The chemical problem at this site is how to cover a mixed surface. The target, an AraC/XylS-type helix-turn-helix protein from the PVC group of bacteria, presents helices on which valines and other nonpolar side chains lie close to histidines, glutamines and glutamates. A binder, here a 119-residue nanobody, has to bury the greasy parts without leaving polar groups stranded. All structures and binding effects below are computed predictions, and none is an experimental observation.

The target sequence is: MTSYGINDNEKSAFAGCSPLRPDTKIRHVEIVARLVERIHQQPGFFQRRGDIAFEALMSPAHFTRVFKSVTGQTPQNHLTEAKKQHSCELLGNPNLRIKQISARCGFVNQNHFSAWFKKQTGQSPSQFRAALRRI

The starting nanobody is: QVQLVESGGGLVQAGGSLRLSCGASGTFGYILSMGWYRQASGKQRELVASILLNVLEKYADSVKGRFTISRDNAKNTVYLQMNSLKPEDTAVYYCKARGVSYSGTYDYWGQGTQVTVSS

Predicted starting complex, target first:
Amino acid sequence: MTSYGINDNEKSAFAGCSPLRPDTKIRHVEIVARLVERIHQQPGFFQRRGDIAFEALMSPAHFTRVFKSVTGQTPQNHLTEAKKQHSCELLGNPNLRIKQISARCGFVNQNHFSAWFKKQTGQSPSQFRAALRRI
Amino acid sequence: QVQLVESGGGLVQAGGSLRLSCGASGTFGYILSMGWYRQASGKQRELVASILLNVLEKYADSVKGRFTISRDNAKNTVYLQMNSLKPEDTAVYYCKARGVSYSGTYDYWGQGTQVTVSS
């Protein structure tokens, strides 16, 4: 009467969201893991997803699909979050001037960084730093 | 600083199941991978399972088919579903996370949770 058991492997294959072949999946994950590591270590090096796609030797459209399938985010959103996290970490170091932080995060100047940072966090870099510095 | 807190360990009969959880908290770059290691009394710590990003799972041969690792990125939490447990699975289970930030790549370890499988 009610044998509706469809194993998960058959369902996935027939649902049109087929998994990649194992060797292709491994290669894509390894490429993306290396690029994620670089994005977080040097977020100022990358300006757009195209810079990242070039290093992966993929078209921007293909790279976006691969990156999102592996990380759950588009490359651009991931880069934005990495720059936000990086700037917040650097603002916690009182020995770094905001001008230096702006340059490390790849911004043209401090004013551009400040506007961007306020858009991302709701506070200017100076306000954010002041909130961290309580005696 | 990332702190890892394991839970879900305990005593279970052979053939039973347990689900371990490990939550990562604190501020640190990006957590690239998470995994589980175990150390039985008198033995070296060994890999049980790891997951790179959200997709690439790796298992020790001794647990393949019985254990499943999964990760909840929204909660920075990794899970280990342990089925068909055997006495030789008895060990302290440690959560590990590998993070990356501008200052480098770092490994973080939890304090461990005991799993005991009785016959």
């Amino acid at each position: 009467m009610t044998s509706y058991g469809i194993n998960d492997n058959e369902k996935s294959a027939f649902a049109g969201c087929s998994p990649l072949r194992p060797d292709t999946k491994i290669r894509h994950v390894e490429i993306v893991a290396r690029l994620v590591e670089r994005i977080h270590q040097q977020p100022g090096f990358f300006q757009r997803r195209g810079d990242i796609a070039f290093e992966a030797l993929m078209s921007p459209a293909h790279f976006t699909r691969v990156f999102k399938s592996v990380t759950g985010q588009t490359p651009q959103n991931h880069l934005t979050e990495a720059k936000k996290q990086h700037s917040c970490e650097l603002l916690g170091n009182p020995n770094l001037r905001i001008k230096q932080i702006s340059a490390r995060c790849g911004f043209v100047n401090q004013n551009h960084f400040s506007a961007w940072f306020k858009k991302q966090t709701g506070q200017s870099p100076s306000q954010f730093r002041a909130a961290l510095r309580r005696i | 600083q990332v702190q890892l807190v394991e839970s879900g360990g305990g005593l279970v009969q052979a053939g039973g199941s347990l689900r371990l959880s490990c939550g990562a908290s604190g501020t640190f770059g990006y957590i690239l991978s998470m995994g589980w290691y175990r150390q039985a009394s008198g033995k070296q710590r060994e890999l049980v399972a790891s997951i790179l990003l959200n997709v690439l799972e790796k298992y020790a041969d001794s647990v393949k088919g019985r254990f499943t690792i999964s990760r909840d990125n929204a909660k920075n939490t990794v899970y280990l579903q342990m089925n068909s447990l055997k006495p030789e699975d008895t060990a302290v289970y440690y959560c590990k996370a590998r993070g990356v930030s501008y200052s480098g790549t770092y490994d973080y370890w939890g304090q461990g949770t005991q799993v005991t499988v009785s016959s």

Numbering runs sequentially along each chain, with no antibody scheme applied. At the outset, the binder's CDR1 lies against target Ala33, Val36, His40 and His78, with backbone hydrogen bonds to Gln85. CDR2 covers the target's nonpolar patch around Val29 and Val70, and CDR3 runs from Glu37 and His40 across to His86, Glu89 and Leu90. Each step changes the binder and is compared with the reference, meaning the best design so far.

The first step combines Tyr30Phe, Leu52Lys, Lys58Thr and Ser103Arg, and predicted recognition of the target improves. Phe30 sits against target Val36, His40 and His78 just as the tyrosine did. Lys52 stays on Val29, trading Ala33 for a salt bridge to Glu30, and Arg103 pairs with Glu89 where the serine had no lasting partner. Position 58 has no steady contact either way. Elsewhere, binder Leu32 reaches Glu37 while Thr105 loses its hydrogen bond to it. Matching target carboxylates with positive charges is a plausible source of the gain, though no single change can be credited. All four enter the reference.

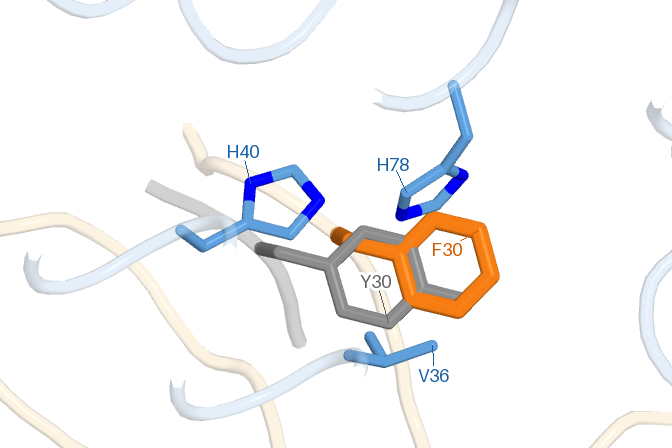
Tyr30Phe beside target Val36, His40 and His78, with the old side chain gray, the new one orange and the target's residues blue. Here and below, any dashes link polar atoms that lie close in one sampled model; the text follows the consensus of the predictions, so the two can differ.

With Leu53Asn and Gly104Pro, predicted binding goes down sharply. The variant has no reliable docked position, so there are no new contacts to read. Leu53 in CDR2 had been lying on target Val32, Ala33 and Val70, poor company for an amide, and Gly104 in CDR3 only grazed Gln41, although proline could restrict that loop's backbone. Either change might be responsible, and neither is kept.

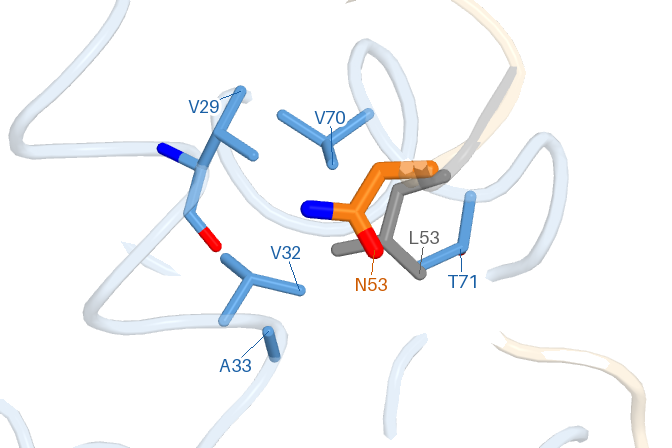
Leu53Asn, laid onto the earlier design's pose, with target Val29, Val32, Ala33, Val70 and Thr71.

Following Ser101Leu, computed affinity decreases. Leucine brushes target His40 and Gln41 as lightly as serine did, and the differences appear in its CDR3 neighbours: Tyr102 loses its main-chain hydrogen bond with His40, and Val100 and Thr105 let go of Gln41. New packing by binder Phe30 on Thr71 and Val55 on Val29 does not compensate. The larger side chain probably unsettles the loop, and Ser101 stays.

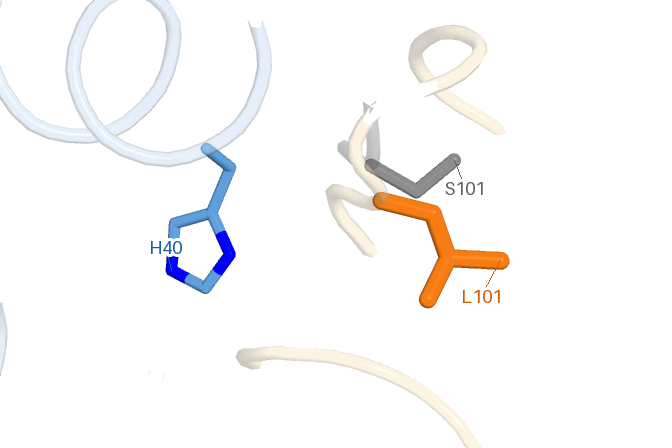
Ser101Leu next to target His40.

Provided Leu32Ile and Asn54Leu are present, the binder's modelled hold tightens. Ile32 in CDR1 adds target Ala33 to the contacts with Val36 and Glu37. Asn54 hardly met Val70 and Thr71, whereas Leu54 packs against both and makes a backbone-to-backbone hydrogen bond with Val70. Binder Leu53 also reaches Thr71. Better nonpolar coverage seems to outweigh the loss of Gln41 contacts by Val100 and Thr105, and the pair is carried forward together.

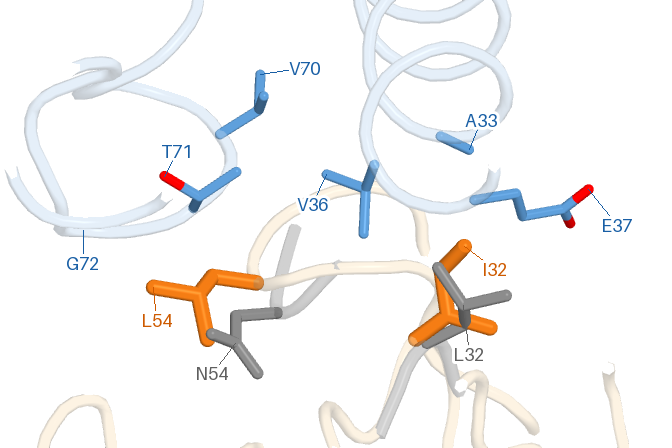
Asn54Leu and Leu32Ile with target Ala33, Val36, Glu37, Val70, Thr71 and Gly72.

With Leu53Gly installed, the nanobody is predicted to be a roughly equivalent binder. That is surprising, because the leucine spans target Val29, Val32, Ala33, Val70 and Thr71, and glycine merely skims Val70. Binder Phe30 picks up Thr71 and Val100 picks up Val36, but Ile32 leaves Glu37 and the Tyr102 bond to His40 goes. The contacts do not really explain the tie, which warns us that a well-packed residue can be dispensable. The reference keeps Leu53.

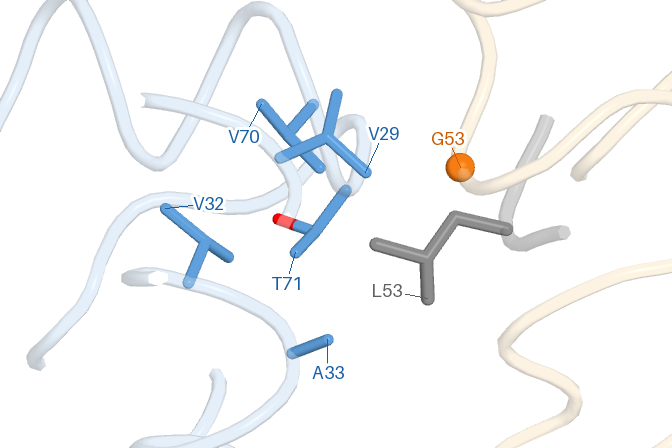
Leu53Gly with target Val29, Val32, Ala33, Val70 and Thr71.

As far as predicted binding goes, the reversion Lys52Leu is about neutral. The salt bridge to target Glu30 disappears, and leucine packs on Ala33 as well as Val29. Nearby, binder Val55 gains Val29 and Leu53 loses Thr71. Both side chains offer Val29 a stretch of hydrocarbon, which may matter more here than the ion pair. Lys52 remains.

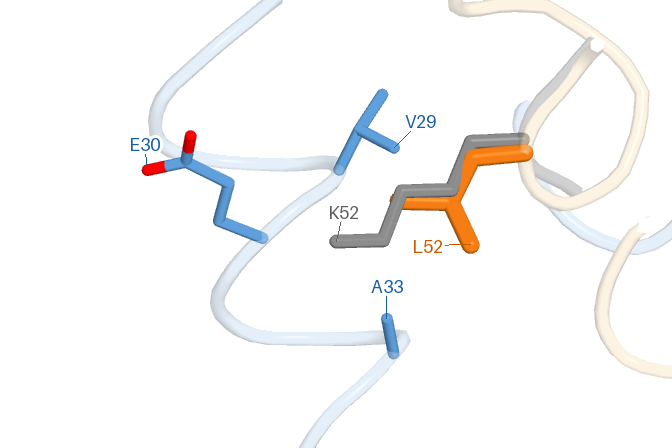
Lys52Leu with target Val29, Glu30 and Ala33.

In the Gly99Asn variant, modelled recognition is better than in the reference. Neither residue at this CDR3 position makes steady contact with the target. Farther off, binder Phe28 gains packing on Gln85, and Lys52 loses its salt bridge to Glu30. Replacing a flexible glycine might help organize the loop, but the contacts offer no direct explanation. Asn99 joins the reference.

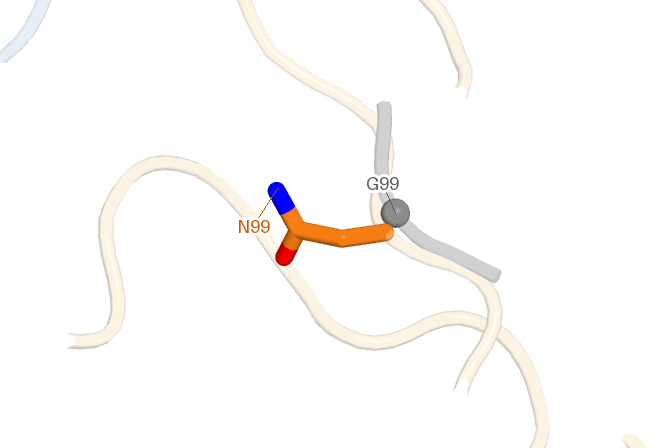
Gly99Asn, with no target residue close enough to be drawn.

When Phe28Asn, Leu56Tyr, Arg103Lys and Thr105Trp come together, expected binding falls steeply. The model cannot place this variant with confidence. All four original residues had partners on the target: Phe28 on Gln85 and Glu89, Leu56 on Ile26 and Val29, Arg103 in a salt bridge with Glu89, and Thr105 hydrogen-bonded to Glu37. Removing one ring and introducing two bulky ones disturbs all three loops, so the blame cannot be assigned. The set is dropped.

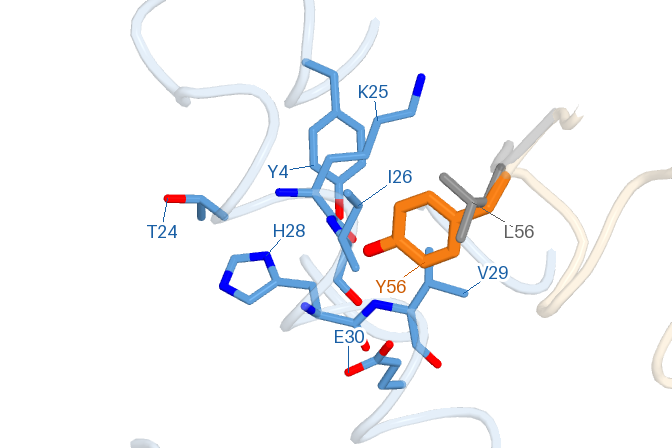
Leu56Tyr, laid onto the earlier design's pose, with target Tyr4, Thr24, Lys25, Ile26, His28, Val29 and Glu30.

After Leu53Arg, predicted affinity decreases by a large margin. The arginine leaves the nonpolar patch for a salt bridge with target Glu37, and the whole pose shifts. Binder Leu54 loses its backbone bond to Val70, Lys52 comes off Val29, and Val55 moves from Lys25 to Val29. Since glycine was tolerated, the likely trouble is a long, charged side chain that cannot settle among the valines and dislodges CDR2. The reference is unchanged.

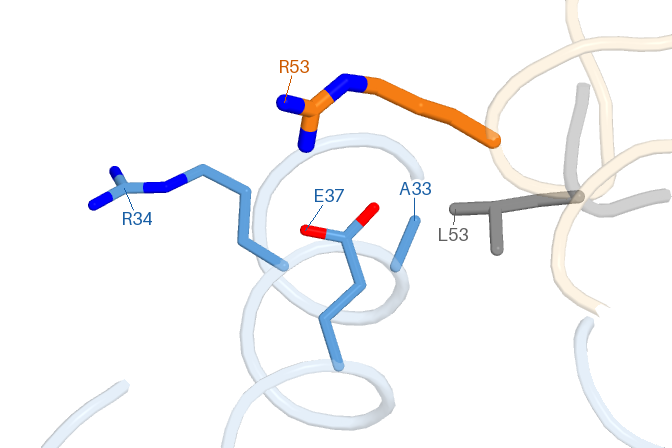
Leu53Arg, with the old binder laid onto the new pose, beside target Ala33, Arg34 and Glu37.

With Gly29Glu and Leu53Ile present, the computed hold loosens greatly. No trustworthy complex emerges. Binder Gly29 had hydrogen-bonded through its backbone to target Gln85, and glutamate adds bulk and charge at that close approach. Isoleucine stays nonpolar, but its branch near the backbone may fit the Val32 and Val70 patch differently from leucine. The two effects cannot be separated, and both changes are discarded.

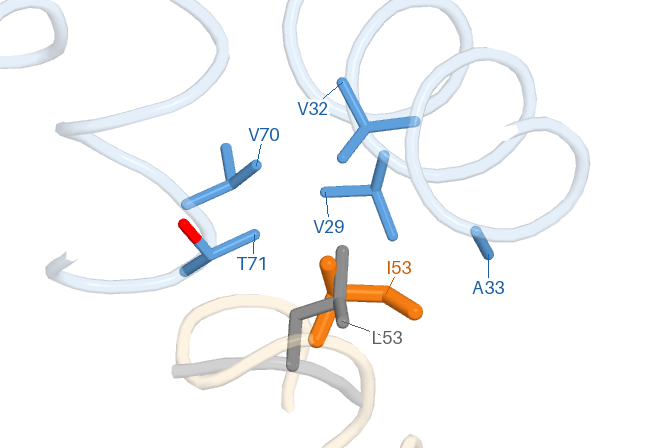
Leu53Ile, laid onto the earlier design's pose, with target Val29, Val32, Ala33, Val70 and Thr71.

Carrying Phe30Tyr and Leu54Gly, the nanobody is expected to prove an inferior binder. Tyr30 retains target Val36, His40 and His78, but Gly54 gives up both the packing on Val70 and Thr71 and the backbone hydrogen bond. Binder Leu53 also loses Val29, Val55 loses Lys25 and Phe28 loses Gln85. The contacts point toward position 54, although it is not tested alone. Neither change is adopted.

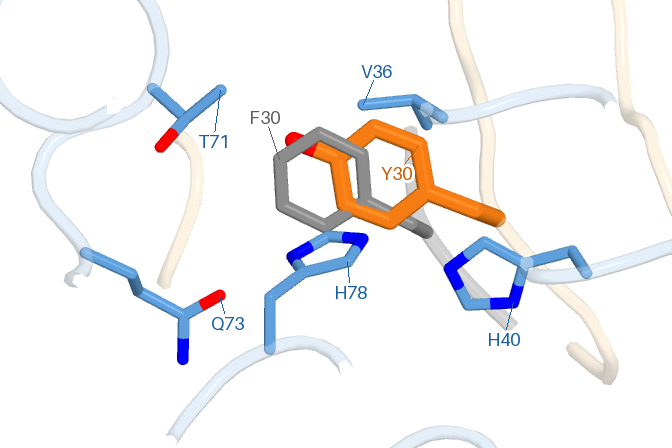
Phe30Tyr with target Val36, His40, Thr71, Gln73 and His78.

The combination of Phe30Tyr, Leu53Gly, Leu54Asn and Thr58Ser is detrimental to predicted binding. Tyr30 adds packing on target Thr71 and a hydrogen bond to its backbone, and binder Ile32 gains Val36. However, Gly53 only skims Val70, and Asn54 keeps its packing and backbone bond there while losing Thr71. Ser58 remains out of steady contact. Giving up both leucines may thin CDR2's coverage too far, even though one could be spared. The reference stands.

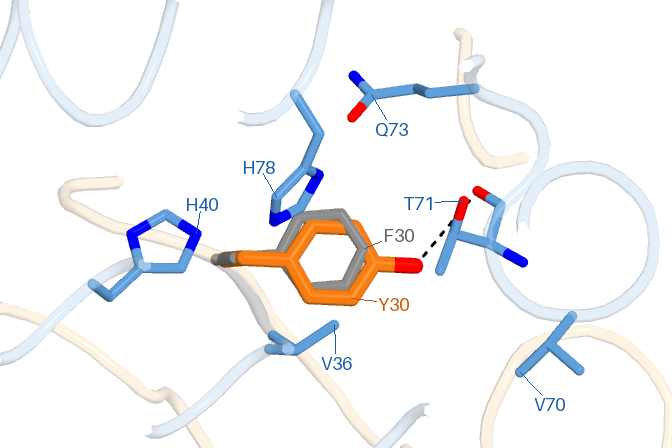
Phe30Tyr with target Val36, His40, Val70, Thr71, Gln73 and His78.

In the Phe30Arg variant, predicted recognition is far poorer. The ring had rested against target Val36, His40 and His78, and with arginine the model finds no convincing way to dock the binder. This is a single change, so the position clearly matters. Phenylalanine and tyrosine both occupy the site, which suggests that it wants a neutral aromatic ring and accommodates a flexible cation badly. Phe30 is retained.

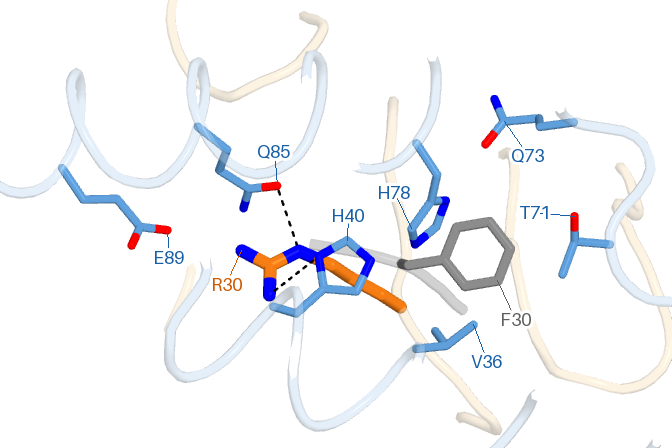
Phe30Arg with target Val36, His40, Thr71, Gln73, His78, Gln85 and Glu89.

With Leu54Phe and Tyr102Arg, modelled binding goes down a long way. Both residues keep their backbone hydrogen bonds, to target Val70 and His40 respectively. Yet Phe54 packs only on Thr71, having lost Val70, and Arg102 packs only on His86, where the tyrosine also covered Glu89 and Leu90. Binder Phe28 slips off Gln85 too. Intact main-chain bonds apparently cannot make up for poorer side-chain packing, and the pair is left behind.

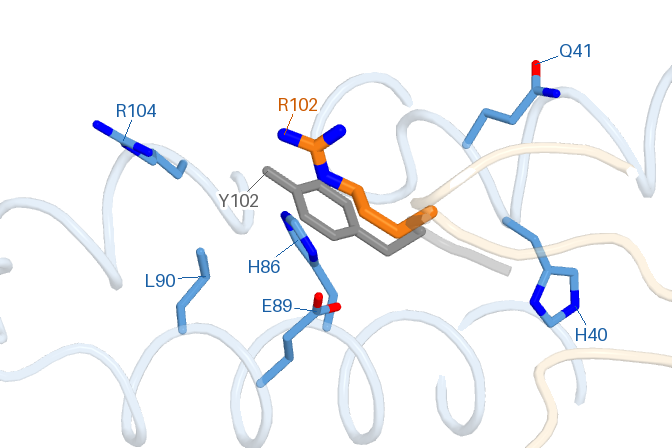
Tyr102Arg with target His40, Gln41, His86, Glu89, Leu90 and Arg104.

Following Leu54Asn with Tyr102Arg, computed affinity decreases relative to the reference. Asn54 keeps the bond to target Val70 and adds one to the Thr71 backbone, but no longer packs on either, and binder Leu53 loses Val29. Arg102 keeps its His40 bond and His86 packing, adds a hydrogen bond to His86 and forms a salt bridge with Glu89, leaving Leu90 uncovered. The new polar bonds seem not to repay the lost packing. The drop is smaller than with Phe54, so alongside Arg102 the ring appears the worse fit at 54. Neither change is kept.

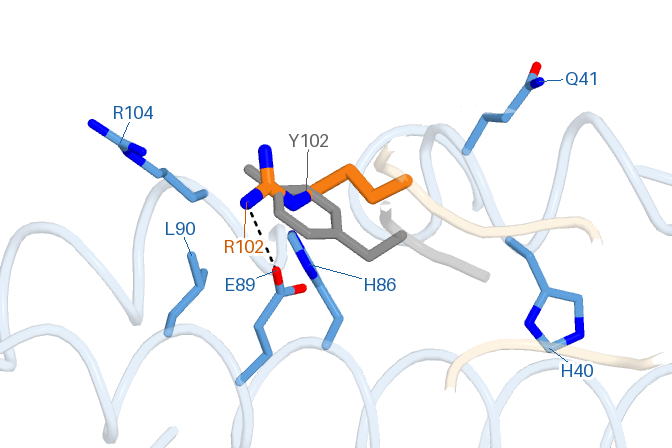
Tyr102Arg shown against target His40, Gln41, His86, Glu89, Leu90 and Arg104.

Once Arg103Thr and Gly104His are in place, the predicted hold loosens. Thr103 loses the salt bridge to target Glu89, His104 lacks even glycine's glancing contact with Gln41, and binder Phe28 loses Gln85. This fits a useful role for Arg103, though replacing the glycine could also alter the loop. Both changes are set aside.

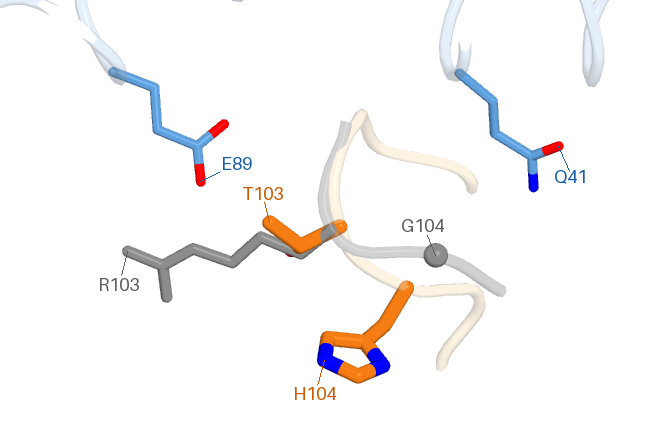
Arg103Thr and Gly104His with target Gln41 and Glu89.

The best design overall is the reference established by Gly99Asn, which also carries Tyr30Phe, Leu32Ile, Leu52Lys, Asn54Leu, Lys58Thr and Ser103Arg. It is predicted to bind far better than the start, and its interface is modelled with confidence.

Its sequence is: QVQLVESGGGLVQAGGSLRLSCGASGTFGFIISMGWYRQASGKQRELVASIKLLVLETYADSVKGRFTISRDNAKNTVYLQMNSLKPEDTAVYYCKARNVSYRGTYDYWGQGTQVTVSS

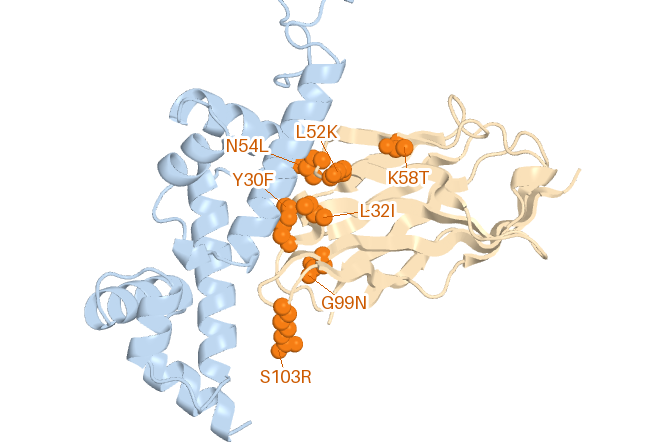
The whole final complex, with the target pale blue, the binder pale orange and the side chains that differ from the start as orange spheres.

For this target, the predictions favor a nonpolar centre with polar contacts around it. In CDR1 they favor an aromatic ring at binder position 30 against target Val36, His40 and His78, with Ile32 on Ala33, and Phe28 and Gly29 at Gln85. In CDR2 they favor leucine at 54, packing on Val70 and Thr71 and bonded to the Val70 backbone, while Val55 and Leu56 extend the cover to Lys25, Ile26 and Val29. Position 52 accepts lysine or leucine, and 53 accepts leucine or, with Leu54 beside it, glycine. In CDR3 they favor Asn99, a small residue at 101, Tyr102 across His86, Glu89 and Leu90, and Arg103 paired with Glu89, although the evidence for the last two comes only from combined changes.

The clearest things to avoid are arginine at 30 or 53 and leucine at 101, each unfavorable on its own. Replacing Gly29 or Gly104 deserves caution, since every variant that does so fares worse, though always alongside another change. Above all, the predictions discourage trading nonpolar packing for an extra hydrogen bond or salt bridge when doing so displaces a loop or leaves the surface beneath it uncovered.